# Mutating a nanobody against a HAD family phosphatase

The target was a HAD family phosphatase from a Lachnospiraceae bacterium: MWKELLDNTEAVLFDLDGTVVDSMWIWKDIDIEYFKKCGIDLPPAYQKEIEGLSFYETAVYTHDNYIPWVSVETLMDDWNEMAFEYYANTVKTKDYVREFLEYLRSREFKIGIVTSNSRILCHTTLKNNGLLGYFDCIITGETEGAGKPFPDVYINCARGLGVSCDKCLVFEDLVNGIIAGNRAGMTTVAIYDEYSKYQWDEKCSIADYNIMSYKEIADEVSCP

The starting binder was a 124-residue nanobody: QVQLQESGGGLEQAGDSLRLSCAASGLTYSTFLSGWFRQAPGKEREFVAYIFRRSGRTYYTNSVKGRFTISRDNAKNTVYLQMNSLKPEDTAVYYCARLVGLGSLRGGDGFDYWGQGTQVTVSS

Computed backbone of the complex, before any changes:
Amino acid sequence: MWKELLDNTEAVLFDLDGTVVDSMWIWKDIDIEYFKKCGIDLPPAYQKEIEGLSFYETAVYTHDNYIPWVSVETLMDDWNEMAFEYYANTVKTKDYVREFLEYLRSREFKIGIVTSNSRILCHTTLKNNGLLGYFDCIITGETEGAGKPFPDVYINCARGLGVSCDKCLVFEDLVNGIIAGNRAGMTTVAIYDEYSKYQWDEKCSIADYNIMSYKEIADEVSCP
Amino acid sequence: QVQLQESGGGLEQAGDSLRLSCAASGLTYSTFLSGWFRQAPGKEREFVAYIFRRSGRTYYTNSVKGRFTISRDNAKNTVYLQMNSLKPEDTAVYYCARLVGLGSLRGGDGFDYWGQGTQVTVSS
């Protein structure tokens, strides 16, 4: 199945967070650490209370309900600094992604990253994990056009690689990213991530394929 | 409308010093991190140094630790890179960058602004 699909593929495009790097957990750890610095244990319901809020809305909510002595701007700055340190020093790869990238490189696939994250963080975490050299094109959040779930960023990556969209295979861990790949006319693969598992059924219903781990592909492509 | 302009690049001898400057114009008051990257011919762009706006903490890539110093003058909206004990391997185009925020599950988009770059060439 994967061998046949890859035989018809010219480029493989990856989301960064939750797809190439195991980064989805960092915000809970930041919340725990930050509340502790403020003299407060993380309230048990906090994560549920902020679910669906934007970054700014979360800062306002947290200021108004828990930490009124720290300004909204300061909360956001402190959280961004902590997140940067996690990406720079702590975030590691998703299981078997390096093995899959090595396979793709050995078969001369074009390989791209399409992320809503910043170029600075993307390059930093990929370099620190020894992965930066695998990617022929990197599209990040500062790109022109609309972000996911709009297809623009995926189309731009395919254009940068010189590959037709219908020859692209997309790996994504979130509904909006899968929708963006579908809208770009690409074949989409949902990859499991623990921190968005509540969306798994929806992801599987809208993606062309799904995997729990890159091991599923690595095991097949390594077998004669 | 954010514009970042690097200056101070040039041709130097190994062991010399050079100071790069990056002036920003536009509305960048919310950038939480300023930094320098470099790109040598045929290589990927790599980070050199960062400084956080609020904490003032700094980070350096291993190859420049003890030789380079990043600093920021918030009143002038300018970031500096003091480059001491230059080596031929420091030859690169140096870019300044400002990071506004992180794309994340927390619903924010990540944006960084980049300058056009300034060439630093170090001969042995």
């Amino acid at each position: 199945m994967w061998k046949e699909l890859l035989d018809n593929t010219e480029a493989v495009l990856f989301d960064l967070d939750g797809t190439v790097v195991d980064s989805m957990w960092i915000w809970k750890d930041i919340d725990i650490e930050y509340f502790k610095k403020c003299g407060i244990d993380l309230p048990p319901a906090y994560q549920k209370e902020i679910e669906g809020l934007s970054f700014y809305e979360t800062a306002v909510y947290t200021h108004d309900n828990y930490i009124p002595w720290v300004s909204v701007e300061t909360l956001m700055d402190d959280w961004n600094e902590m997140a940067f340190e996690y990406y720079a020093n702590t975030v590691k790869t998703k299981d078997y992604v390096r093995e899959f990238l090595e396979y793709l490189r050995s078969r001369e696939f074009k390989i791209g990253i399409v992320t809503s994250n910043s170029r600075i963080l993307c390059h930093t975490t990929l370099k620190n994990n020894g992965l930066l050299g695998y990617f022929d094109c990197i599209i990040t959040g500062e790109t022109e056009g609309a972000g996911k779930p709009f297809p623009d960023v995926y189309i731009n990556c395919a254009r940068g690689l010189g590959v037709s969209c219908d020859k692209c295979l997309v790996f994504e861990d979130l509904v909006n990213g899968i929708i963006a790949g579908n809208r770009a006319g690409m074949t989409t693969v949902a990859i499991y991530d623990e921190y968005s598992k509540y969306q798994w059924d929806e992801k599987c219903s809208i993606a062309d394929y799904n995997i729990m781990s890159y091991k599923e592909i690595a095991d097949e492509v390594s077998c004669p | 409308q954010v514009q970042l302009q690097e200056s101070g690049g040039g041709l130097e001898q190994a062991g010399d010093s050079l100071r790069l400057s990056c002036a920003a114009s536009g509305l960048t008051y919310s950038t939480f991190l300023s930094g320098w990257f470099r790109q040598a011919p045929g290589k990927e762009r790599e980070f050199v140094a960062y400084i956080f706006r609020r904490s003032g903490r700094t980070y350096y890539t291993n190859s420049v630790k003890g030789r380079f110093t990043i600093s920021r003058d918030n009143a002038k909206n300018t970031v500096y890179l003091q480059m001491n004990s230059l080596k031929p391997e420091d030859t690169a185009v140096y870019y300044c960058a400002r990071l506004v925020g992180l794309g994340s599950l927390r619903g924010g988009d990540g944006f960084d602004y980049w300058g056009q770059g300034t060439q630093v060439t170090v001969s042995s």

Residues are numbered sequentially along each chain, without an antibody numbering scheme. All structures and binding effects described here were computed, and none was measured.

The site combined an acidic helix (target E73, D77 and E81), a hydrophobic patch (target F84, I120 and L121) and an aromatic region (target W27 and F55, beside D31). Initially, the binder's CDR1 and CDR2 loops met the acidic helix, while CDR3 reached from the hydrophobic patch to the aromatic region. Each step mutated the current lead, meaning the best design up to that point.

## Step 1: R53Y

Given R53Y in CDR2, the binder was predicted to bind the target better, and it became the current lead. The arginine had formed salt bridges with target E73 and D77, whereas the tyrosine found no stable partner. The binder shifted, bringing its Y29 against target Y56 and M76 and moving its F37 from target I120 to E142. The benefit probably came from this repositioning.

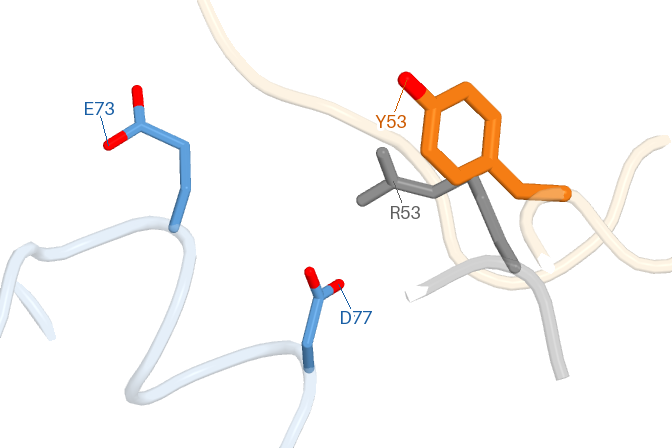
R53Y near target E73 and D77, with the old side chain in gray, the new one in orange and target residues in blue. These views use one predicted model apiece and draw its polar contacts as dashes; the discussion ignores those that don't recur across predictions.

## Step 2: Y59E+L105H+D109R

Carrying Y59E in CDR2 and L105H+D109R in CDR3, the binder formed a stronger predicted interaction than the current lead and replaced it. Position 59 loosened against target I120, position 105 kept target W27 but left M24, and R109 only grazed the target, as the aspartate had. Binder F32 gained packing against target F84. These contacts did not clearly explain the gain, and no single mutation could be credited.

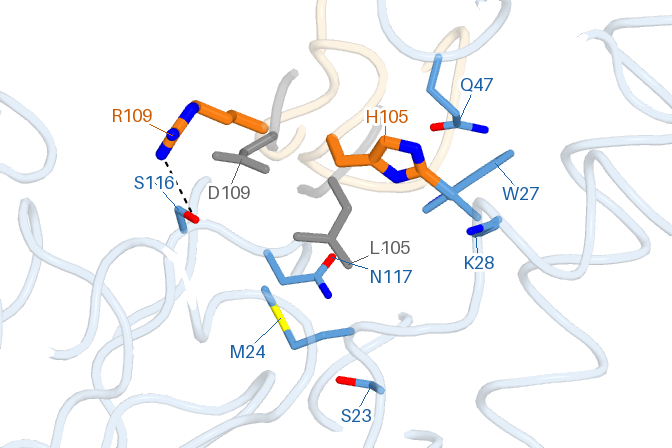
L105H and D109R with target M24, W27, S116 and N117.

## Step 3: Y29L+R54Y+F111R

With Y29L+R54Y+F111R, one mutation in each CDR, the binder was expected to bind far less readily, so the lead stayed. In the lead, Y29 lay against target Y56 and M76, R54 paired with target D77, and F111 rested on target E142. The variant could not be placed reliably, leaving its contacts and each mutation's share of the loss unknown.

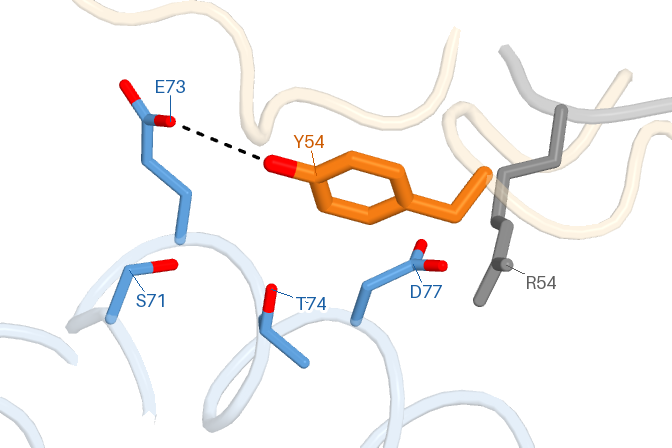
R54Y with target S71, E73, T74 and D77.

## Step 4: S104R

Given S104R in CDR3, the binder was predicted to bind about as well as the current lead, which was retained. The serine had only brushed target S116. In a shifted pose, the arginine lay against target W27, I50, T58 and W79 and formed a salt bridge with D31. Binder R106, however, lost target W27, F55 and D31. One arginine had apparently replaced another for little net gain.

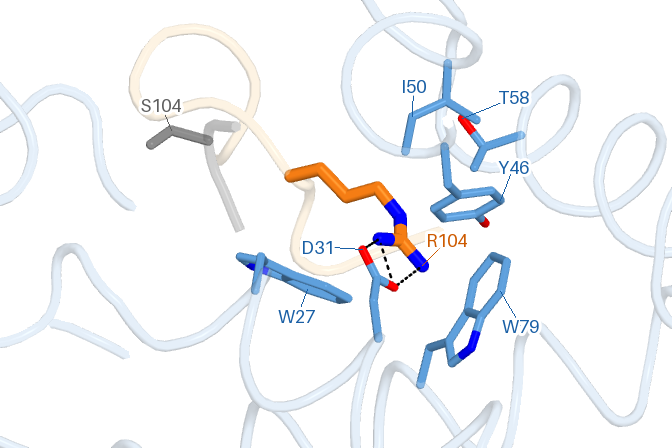
S104R with target W27, D31, I50, T58 and W79, the old binder overlaid on the new pose.

## Step 5: Y29V+G103I+H105K

Carrying Y29V in CDR1 and G103I+H105K in CDR3, the binder formed a far weaker modelled interaction and was dropped. V29 kept the tyrosine's partners, I103 packed against target W27 and A83 where glycine had made little contact, and position 105 moved from target W27 to I50. The pose shifted, and binder R106 lost its salt bridge to target D31. That loss may have mattered, but it could not be traced to one mutation.

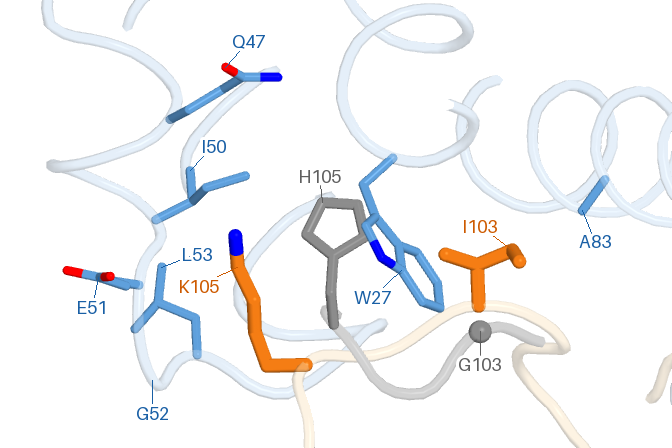
H105K and G103I with target W27, I50 and A83.

## Step 6: Y50T

With Y50T in CDR2, the binder was expected to bind less readily, and the tyrosine was kept. Y50 had rested against target I120, while threonine made no lasting contact. The shorter side chain probably could not reach this hydrophobic surface.

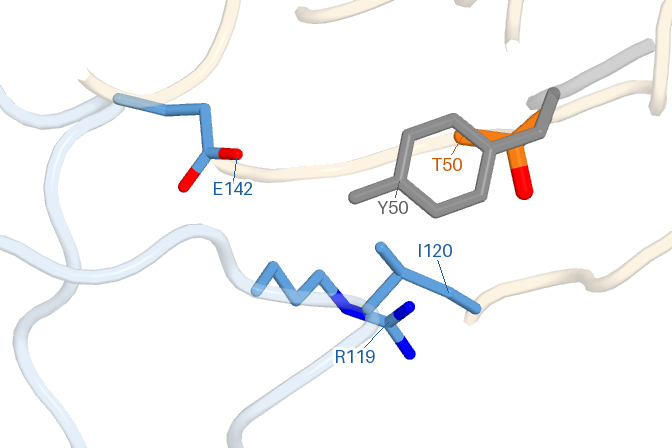
Y50T with target R119, I120 and E142.

## Step 7: Y29K

Given Y29K in CDR1, the binder was predicted to bind worse, leaving the lead unchanged. Lysine still lay against target Y56 and M76, as tyrosine had. A flexible, charged chain plausibly suited these aromatic and sulfur-containing neighbours less well than a flat ring, so keeping the same partners did not guarantee an equally good contact.

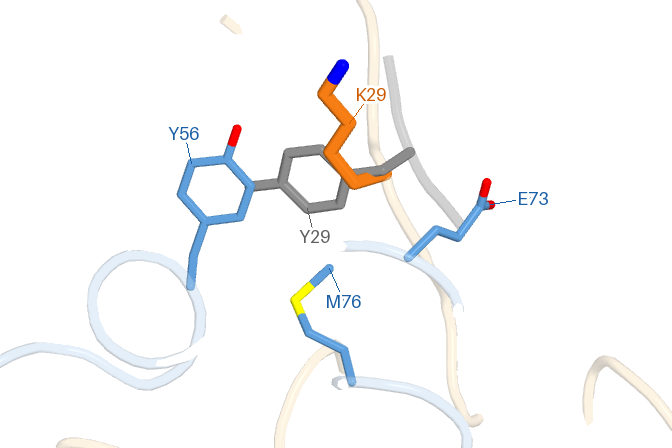
Y29K with target Y56, E73 and M76.

## Step 8: G110D

Carrying G110D in CDR3, the binder formed a weaker computed interaction than the current lead and was set aside. Glycine had skimmed target S116, N117, S118, G141 and E142, but aspartate held no stable contact. There may have been little room for a side chain, particularly a negative one near target E142.

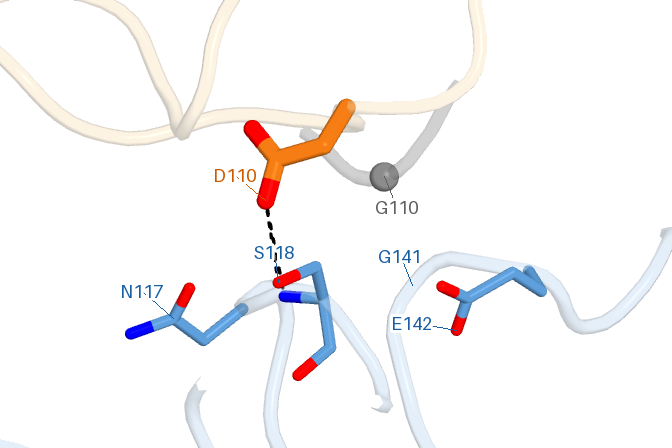
G110D with target N117, S118, G141 and E142.

## Step 9: S30N

With S30N in CDR1, the binder was expected to bind much as before, and the mutation was not adopted. Serine had packed against target E73, whereas asparagine hydrogen-bonded to target D77. Binder R54 meanwhile lost its packing against that aspartate, so gains and losses may have cancelled.

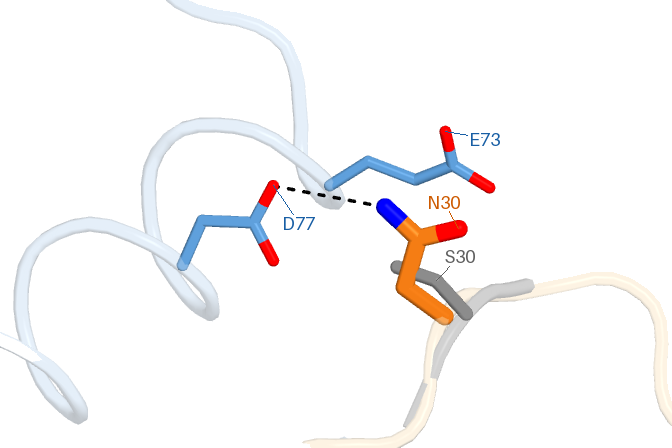
S30N with target E73 and D77.

## Step 10: Y50R

Given Y50R in CDR2, the binder was predicted to bind far worse, and the lead stood. No dependable pose emerged to show what replaced the tyrosine's contact with target I120. Together with Y50T, this suggested a preference for a large, uncharged side chain. Arginine may also have been repelled by target R119.

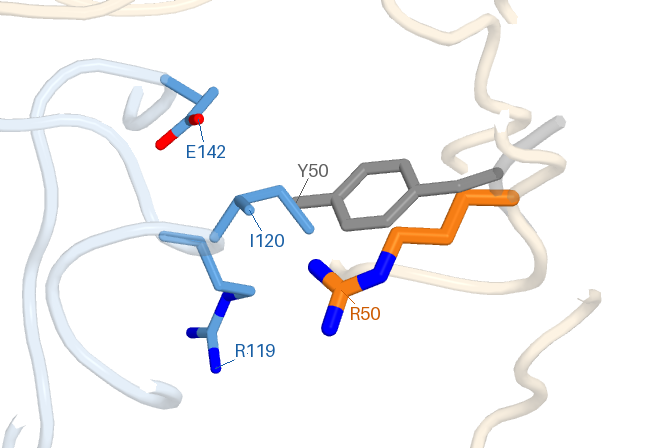
Y50R with target R119, I120 and E142.

## Step 11: L99G

Carrying L99G in CDR3, the binder formed a far stronger predicted interaction and became the current lead. Leucine had only grazed target I120, and glycine had no persistent contact, so the effect appeared indirect. Binder F32 moved from target F84 to D77 and E81, and binder S55 gained a hydrogen bond to target E81. Glycine's small size and backbone freedom may have let the loops settle more favorably.

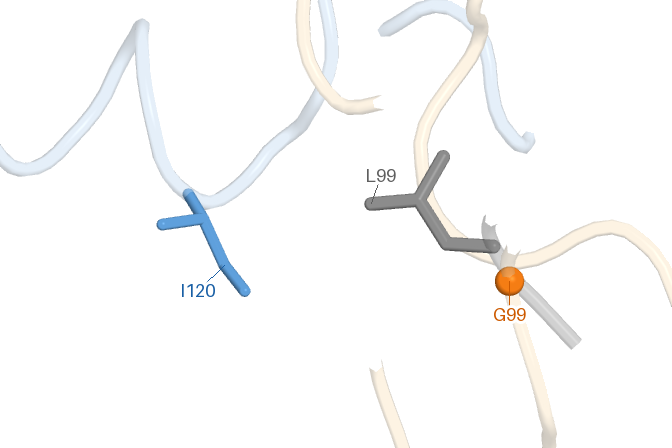
L99G with target I120.

## Step 12: S55L

With S55L in CDR2, the binder was expected to bind less readily than the new lead, so serine stayed. Its hydrogen bond to target E81 gave way to simple packing by leucine. A nonpolar side chain was probably a poorer partner for the carboxylate than a hydroxyl, even though binder R54 gained a salt bridge to the same glutamate.

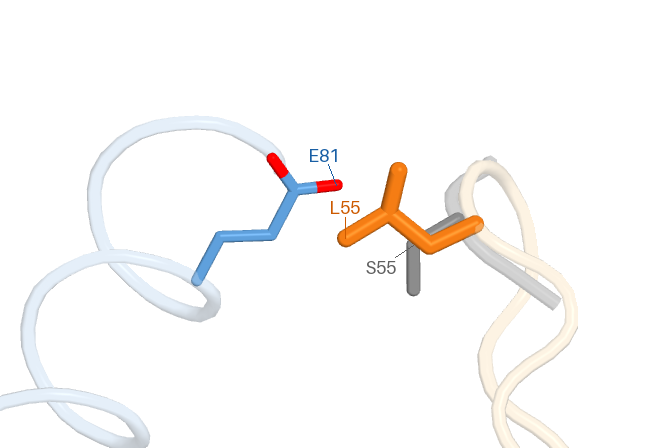
S55L with target E81.

## Step 13: S104L

Given S104L in CDR3, the binder was predicted to bind worse and was not carried forward. Like serine in this lead, leucine lay against target S116 and N117, but the backbone hydrogen bond to N117 disappeared. Binder L102 also lost its backbone hydrogen bonding to target S118. The branched side chain seemed to disturb the close fit between the loops.

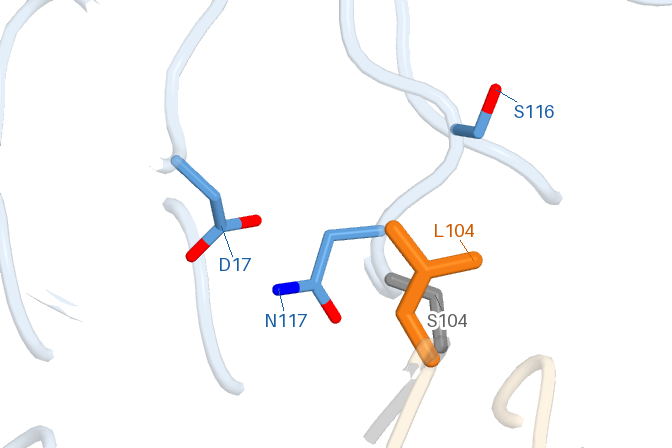
S104L with target D17, S116 and N117.

## Step 14: R54I

Carrying R54I in CDR2, the binder formed a weaker modelled interaction, and the lead was retained. Isoleucine preserved the packing against target D77 but lost the arginine's hydrogen bond to target T74. It also removed a positive charge that likely suited this acidic helix.

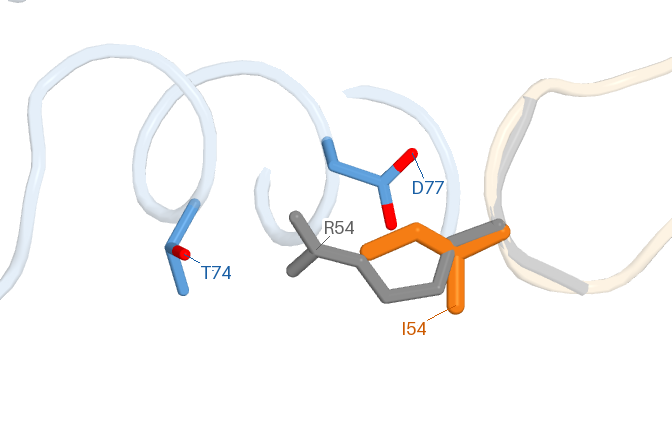
R54I with target T74 and D77.

## Step 15: S104L+R106I+G107L

With S104L+R106I+G107L in CDR3, the binder was expected to bind far less readily and was discarded. In the lead, S104 bonded through its backbone to target N117, R106 engaged target W27, F55, T58 and D31, and G107 brushed target L53 and F55. The variant had no trustworthy pose. S104L alone had cost less, suggesting that the other mutations added to the loss.

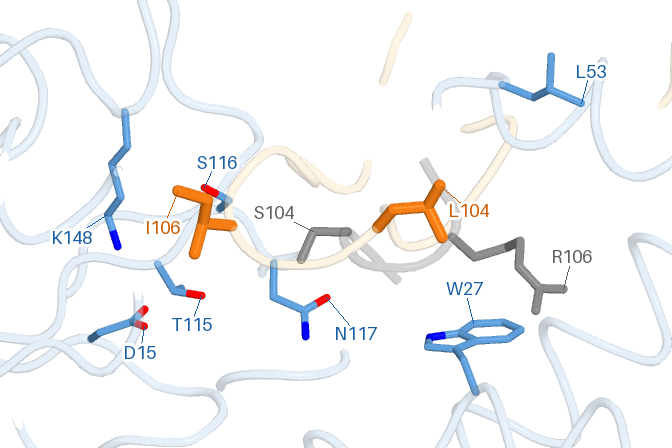
R106I and S104L with target W27, L53, S116 and N117, the variant overlaid on the earlier design's pose.

## Step 16: F32Q+F52R+V100W

Given F32Q+F52R+V100W, one mutation in each CDR, the binder was predicted to bind far worse, so the lead remained. Position 32 kept target D77 but traded N80 and E81 for M76. Position 52 gave up target F84 and I120 while forming salt bridges with D77 and E81, and position 100 moved from target F55 to Y56 and M76. Lost aromatic packing may have outweighed the new charge pairs, although the mutations were not tested separately.

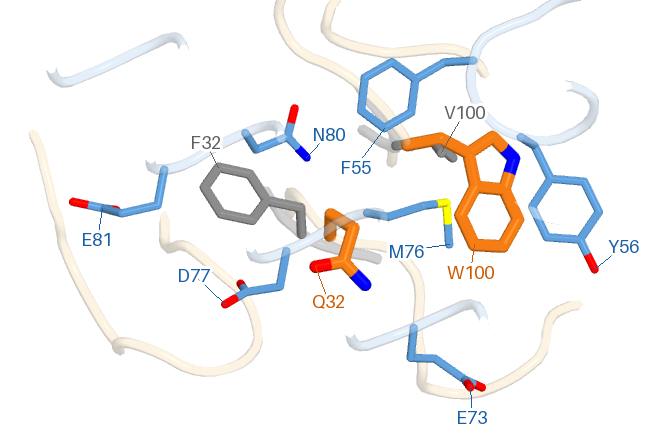
V100W and F32Q with target F55, Y56, M76, D77, N80 and E81.

## Step 17: R106I

Carrying R106I in CDR3, the binder formed a far weaker computed interaction than the current lead and was rejected. Isoleucine still touched target W27 and F55 but lost T58 and the salt bridge to D31. Binder S104 also let go of target N117. Arginine probably fitted because it could lie along aromatic rings while delivering a charge to the aspartate.

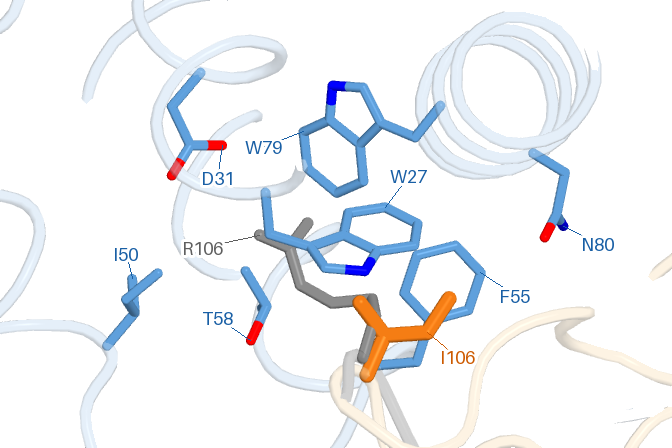
R106I with target W27, D31, F55 and T58.

## The resulting design

The best design came from step 11 and carried R53Y+Y59E+L99G+L105H+D109R. It was predicted to bind far better than the starting nanobody, and its interface was modelled with confidence.

Its sequence was: QVQLQESGGGLEQAGDSLRLSCAASGLTYSTFLSGWFRQAPGKEREFVAYIFYRSGRTEYTNSVKGRFTISRDNAKNTVYLQMNSLKPEDTAVYYCARGVGLGSHRGGRGFDYWGQGTQVTVSS

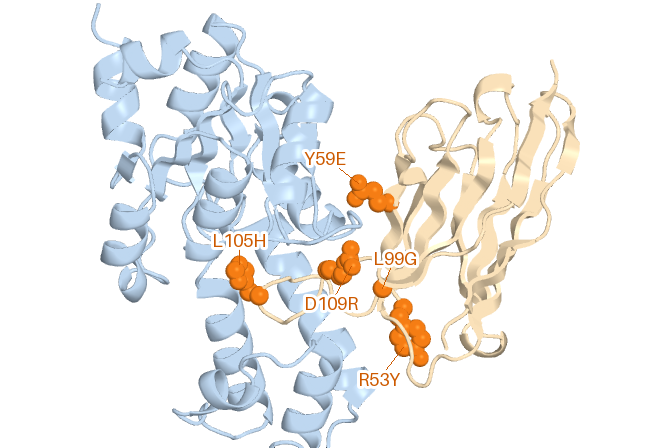
The whole complex, with the target in pale blue, the binder in pale orange and side chains that differ from the start as orange spheres.

## What the target wanted from a binder

In CDR3, the predictions strongly favored arginine at binder position 106, against target W27, F55 and T58 and paired with D31. They also favored serine at 104, where the backbones of binder L102 and S104 bonded to target S118 and N117, and glycine at 99 and 110. The gains from L99G and R53Y suggested that residues without a stable contact could still shape the fit.

In CDR1 and CDR2, the predictions favored aromatic rings on hydrophobic surfaces: binder Y29 on target Y56 and M76, and binder Y50 on target I120. Binder F32 and F52 also sat in the interface, though their individual contributions were not isolated. Along the acidic helix, hydrogen-bond donors were preferred, with binder R54 meeting target T74 and binder S55 meeting target E81.

The predictions argued against branched nonpolar side chains at binder positions 54, 55, 104 and 106, positive charges at 29 or 50, a short side chain at 50, and aspartate at 110.